User: A lysine juts from a loop of the target, bleomycin resistance protein, beside a hydrophobic patch. How does this 83-residue minibinder meet that site?

Target: MNNARLTTALIPELYCSNIDLSLSFYTEILGFNIQYQRSEEQFAMLERQGARLMLEEIKQVGRIWLTAPLEVPFGRGINLQIKTTAVDQLYSHIQRYKINLFMPIEDRWYQAGDLKIGQRQFIILDPDGYMLRFAEDLGDKI

Starting binder: NSISLNIPGANVKIQGYKIGDKINFFLLVDGKLRVAPIAKEDFDEFKAVMSKAKTGDELYKAFLDFRDKAEPKVKELQKKAAQ

Co-folded model of the target and the binder:
């Protein structure tokens, strides 16, 4: 495995309003897999092509890690970039649900030293409003 | 401005929110996910219609009827956004 695994030590945990609804969204629409779950705690660990995130339903009791009351949209100011291969195939799959995207698919090239680095990307919001940016590397060019 | 409904005795969840002009409603019925994209100006009407449902079947029917009604306007807004 290359150094990409060393830079992915961060695993976001997202509070959600309803974990069954969110799990259906992440698995059916986005193609995540449930790595494991603890249904009695309304918790799931998700994975897709090496990207991992946790979902936990908002609770009234128990261990609650909230800095303030949540108000939809959740995750304000956070943009989670999720690298993917075959982004066009994922995009076409998502569009079969006729879902509104925050940003339609685009190619973006930017200067990085002597190279241009490209990404093919789109942005979708999950059921609670968390912003997810799916991006495929297009490689470098001079 | 959001909606979150859970009808007791029915395995039905609905979630929706108003963020800019790109609005989606998510409905989970017996483990099956449905999505209704709508225009921003239709949010309050959709919320009112969904809130009147007393059973999961009523909610599901209302959700689908509204989604079909709203689709032409949403497609037009999406075309304009792509230009």

Reply: That lysine, K98, forms a salt bridge with binder E71. The binder's strands cover the patch, setting F26 against target L21, F25, I99 and P127. Every structure and binding outcome here is computed from a modelled interface, not measured.

User: Does the binder edit I14→S compromise recognition of the target?

Reply: Yes, predicted recognition suffers greatly. I14, on the first strand, only grazes target L21, and the mutant cannot be placed reliably. Serine may remove hydrophobic support for the binder's own fold.

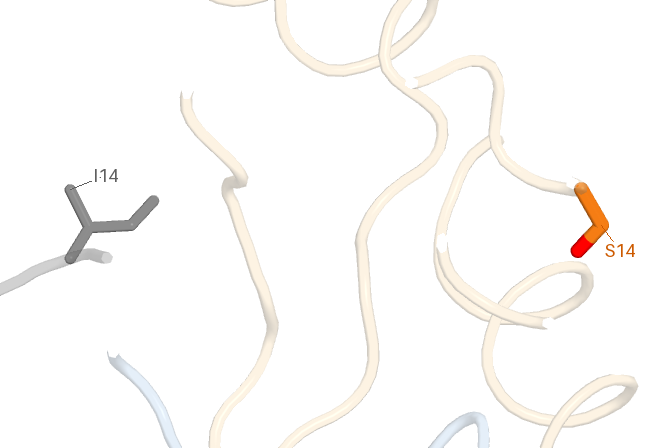
I14→S overlaid on the earlier pose, old side chain gray and new orange, with no target residue (otherwise blue) near enough to draw. The close-ups each come from a single predicted structure, whose polar contacts are dashed; the description keeps to bonds found in a majority of the models.

User: Does Q15→Y tighten or loosen the modelled complex?

Reply: It loosens it. On the first strand, Q15 hydrogen-bonds to target S17 and D128 and touches P127. Tyrosine's placement is uncertain, but its ring may be too bulky here.

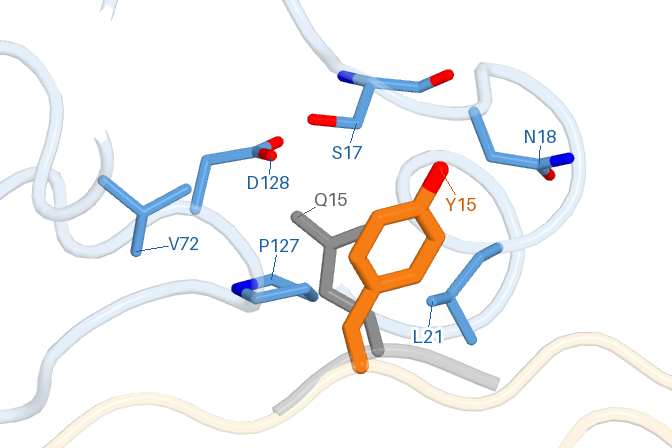
Q15→Y with target S17, P127 and D128.

User: Claim: the N24→H mutant binds better than the working design. Agree or disagree?

Reply: Disagree; it is predicted to bind worse. Second-strand N24 lies against target I99 and N100, hydrogen-bonding to the latter's backbone. No dependable pose emerges for histidine, which may fit that spot poorly.

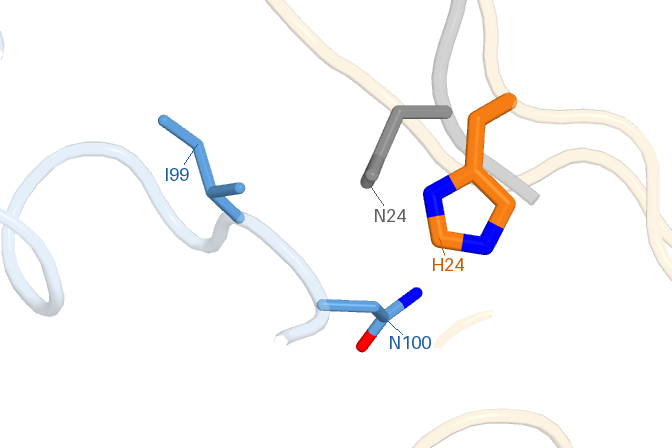
N24→H with target I99 and N100.

User: What would you expect from Q15→G?

Reply: Expect stronger binding, so this becomes the working design. Glycine gives up the hydrogen bonds to target S17 and D128 and merely brushes L21. Binder R67 gains contact with target K98, while binder N24 leaves target I99. Removing the side chain may let the sheet settle differently.

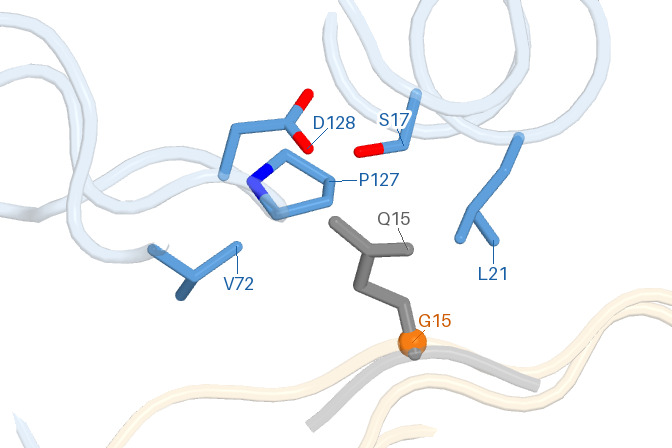
Q15→G with target S17, L21, P127 and D128.

User: Is binding lost with K13→H?

Reply: Yes, predicted binding declines sharply. First-strand K13 rests against target N18. Histidine keeps that contact and adds a hydrogen bond, and binder I19 gains target L125, so the contacts don't explain the decline.

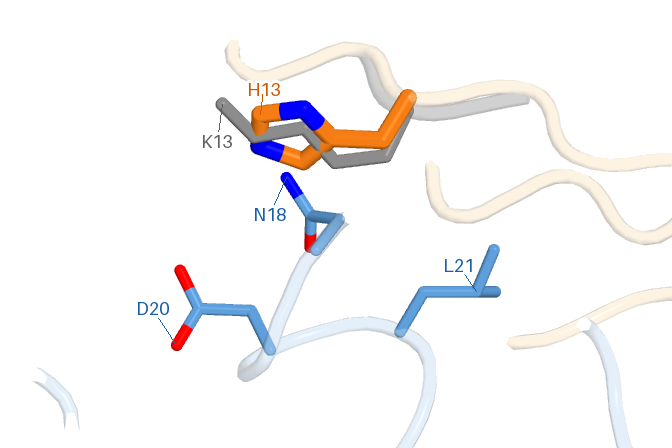
K13→H with target N18, D20 and L21.

User: Describe the predicted binding consequence of P37→I.

Reply: Negligible. This third-strand position trades target K98 for N100, while binder K22 loses its N100 contact and binder N24 its backbone hydrogen bond there. Binder Y17 also shifts along the target. Gains and losses may cancel, and proline stays.

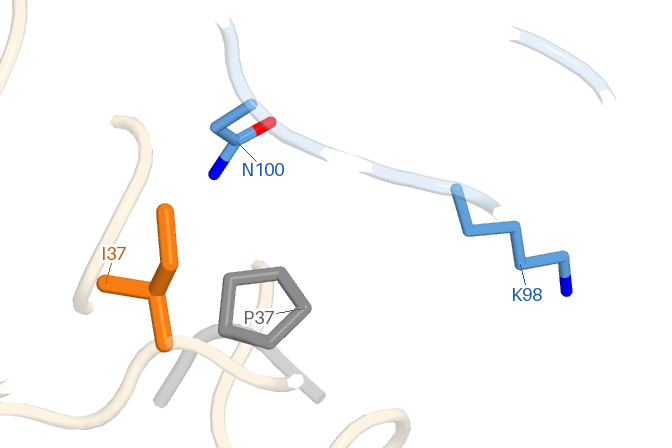
P37→I with target K98 and N100.

User: Does Y17→I compromise recognition?

Reply: No, predicted recognition improves greatly, and the edit is kept. The first-strand tyrosine hydrogen-bonds to the backbone of target L125 and touches L125, P127 and G129. Isoleucine nestles among target P73, L125, D128 and G129, and binder I19 gains L125. A compact, branched hydrophobe seems to suit this surface better than a long aromatic.

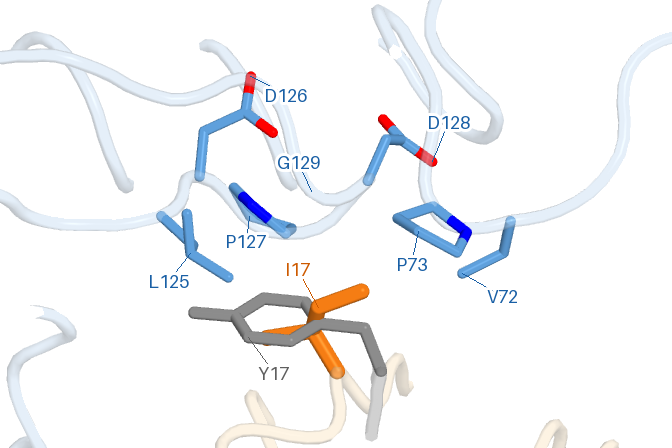
Y17→I with target P73, L125, P127, D128 and G129.

User: Does G15→Q tighten or loosen the modelled complex now?

Reply: It loosens it, so glycine stays. Where glycine skims target L21, glutamine touches P127 without its earlier hydrogen bonds, and binder K13 gains target L21. An amide lacking partners may be a liability.

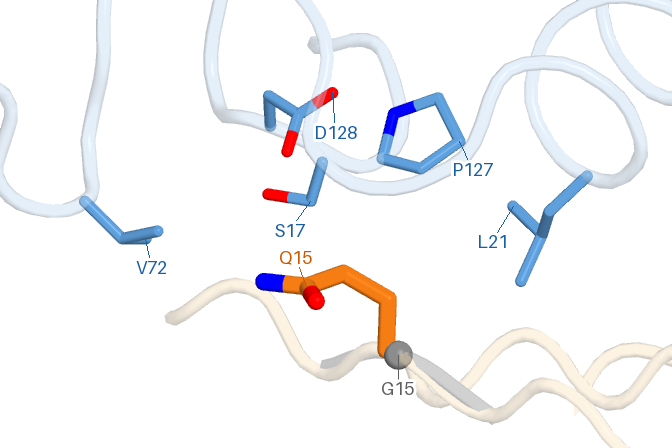
G15→Q with target S17, L21, P127 and D128.

User: Claim: D68→M + E71→S beats the working design. Agree or disagree?

Reply: Disagree; predicted binding is far worse. Both sit on the second helix, where position 68 has no steady target contact either way. The salt bridge to target K98 disappears, as do binder R67's contact with K98 and binder Q78's hydrogen bond to target N100. Losing the charge pair plausibly matters, but neither edit is isolated.

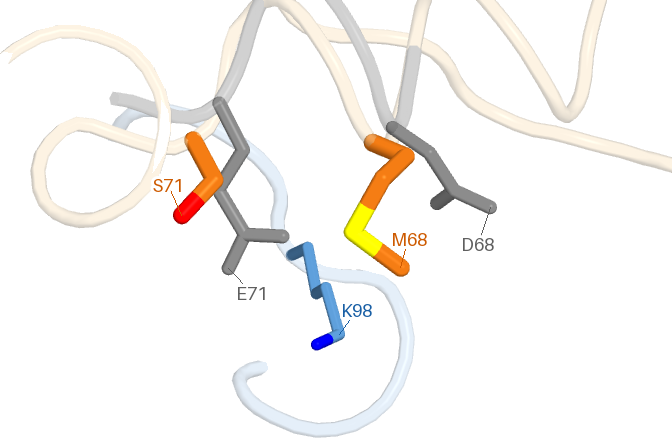
D68→M + E71→S with target K98.

User: What would you expect from K13→H + E71→D?

Reply: Expect much weaker binding. Aspartate keeps the salt bridge to target K98 and histidine again adds a hydrogen bond to target N18, but binder Q78 loses its bond to target N100. K13→H alone fares badly in an earlier background, so aspartate cannot be singled out.

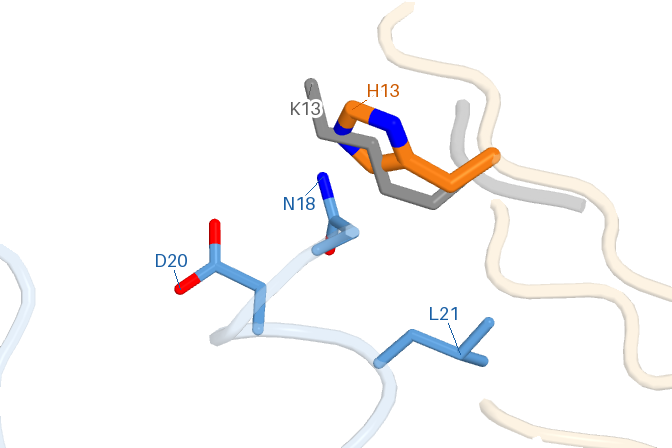
K13→H with target N18, D20 and L21.

User: Is binding lost with I17→Y + I19→V?

Reply: Yes, predicted binding falls steeply. These first-strand isoleucines together cover target P73, F102, L125, D128 and G129, and the mutant has no trustworthy pose. The result fits the earlier preference for isoleucine at 17, leaving valine's share unknown.

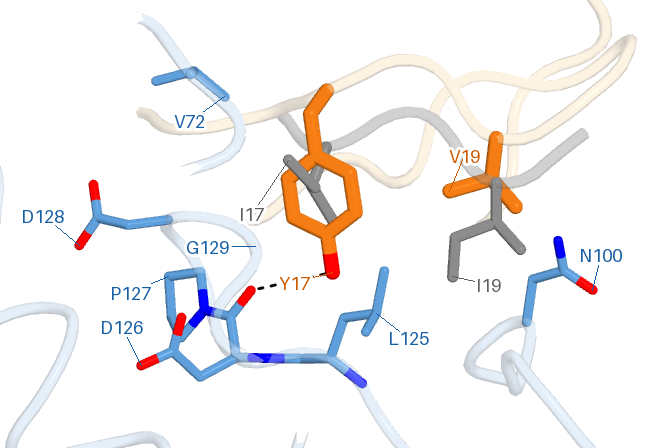
I17→Y + I19→V with target V72, L125, D128 and G129.

User: What is the predicted consequence of L33→I + V49→F?

Reply: Decline, and a large one. Third-strand L33 leans on target S24 and I29, while V49, on the first helix, makes no lasting target contact. The mutant's pose is unresolved. Either altered branching at the interface or added bulk in the fold could be responsible.

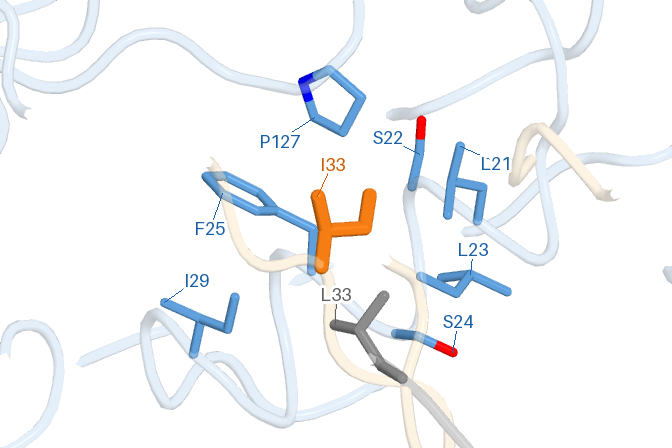
L33→I overlaid on the earlier pose, with target S24, F25 and I29.

User: Does E41→S compromise recognition?

Reply: Yes, predicted recognition is weaker. Neither residue at this binder loop position steadily touches the target. Binder I19 and N24 even gain contacts around target I99 and N100, so the interface offers no clear explanation.

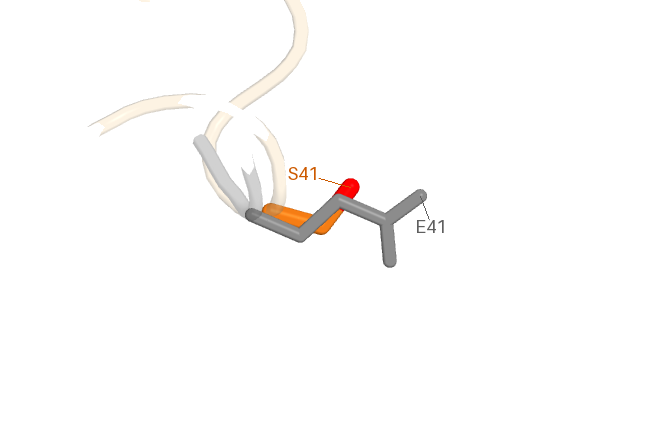
E41→S, with no target residue near enough to draw.

User: Does I19→Y + L28→V tighten or loosen the modelled complex?

Reply: It loosens it greatly. Tyrosine retains target F102 and L125 and adds L101. On the second strand, valine keeps target L21 but loses D20, while binder L33 gains target E28. Crowding at 19 or shorter reach at 28 could be the cost.

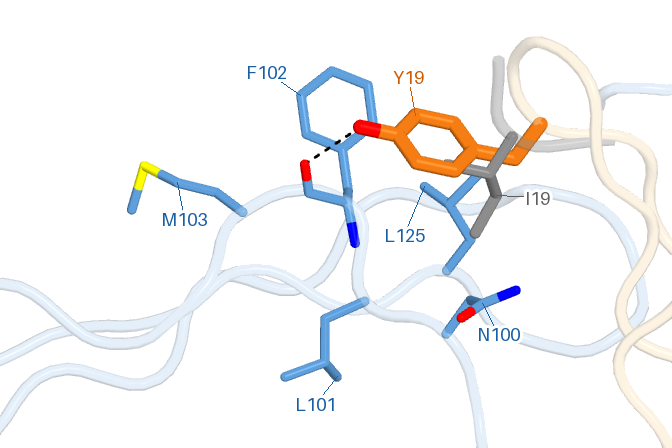
I19→Y with target L101, F102 and L125.

User: Claim: L28→K improves on the working design. Agree or disagree?

Reply: Disagree; predicted binding is about equal, and leucine stays. Leucine lies against target D20 and L21, whereas lysine hydrogen-bonds to S24 and the backbone of D20. Polar contacts with this target helix apparently offset the lost packing.

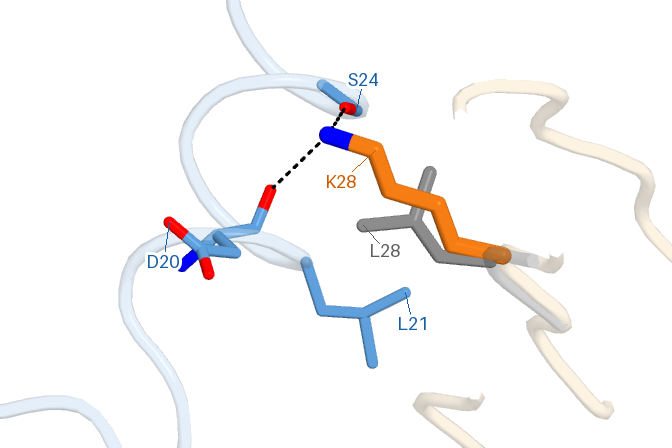
L28→K with target D20, L21 and S24.

User: What would you expect from G15→Q + K22→I?

Reply: Expect stronger binding, and both edits are kept. Glutamine now sits against target L21, which glycine hardly reaches, and hydrogen-bonds to D128 and the backbone of P127. Second-strand position 22 touches target N100 before and after. Since G15→Q alone does worse, K22→I appears to make the difference, perhaps by helping glutamine seat itself.

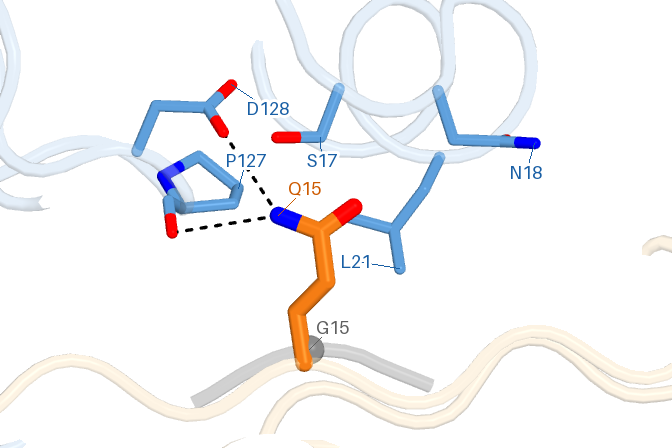
G15→Q with target L21, P127 and D128.

User: Which design ranks best overall?

Reply: That last mutant, predicted to bind far better than the start. With glutamine back at 15, its net edits are Y17→I + K22→I.

Final binder: NSISLNIPGANVKIQGIKIGDIINFFLLVDGKLRVAPIAKEDFDEFKAVMSKAKTGDELYKAFLDFRDKAEPKVKELQKKAAQ

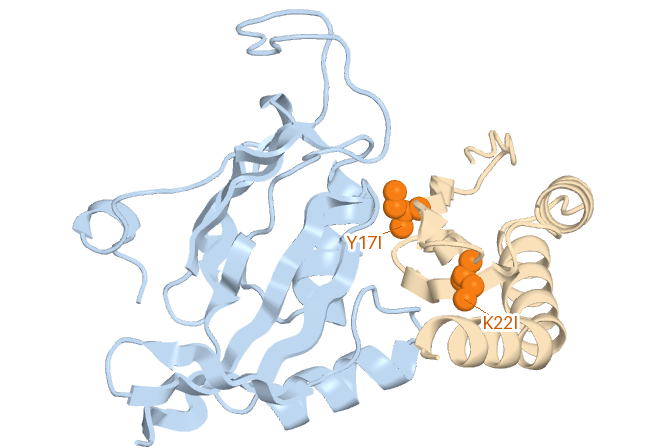
The final complex, target pale blue and binder pale orange, with side chains that differ from the start as orange spheres.

User: What does this target want from a binder?

Reply: The predictions favor a hydrophobic sheet face with polar anchors around it. Binder I17 and I19 supply compact, branched side chains for target P73, F102 and L125, while binder F26, L33 and V35 cover the patch around target F25 and I99. An acidic side chain at 71 pairs with target K98, and the amides of binder N24 and Q78 hydrogen-bond to target N100.

On the binder, they also favor lysine over histidine at 13, and either glycine at 15 or, better, glutamine there with isoleucine at 22. Position 28 accepts leucine or lysine. They argue against tyrosine at 15 or 17, histidine at 24, and serine at 14 or 41, even though those last positions have little contact with the target.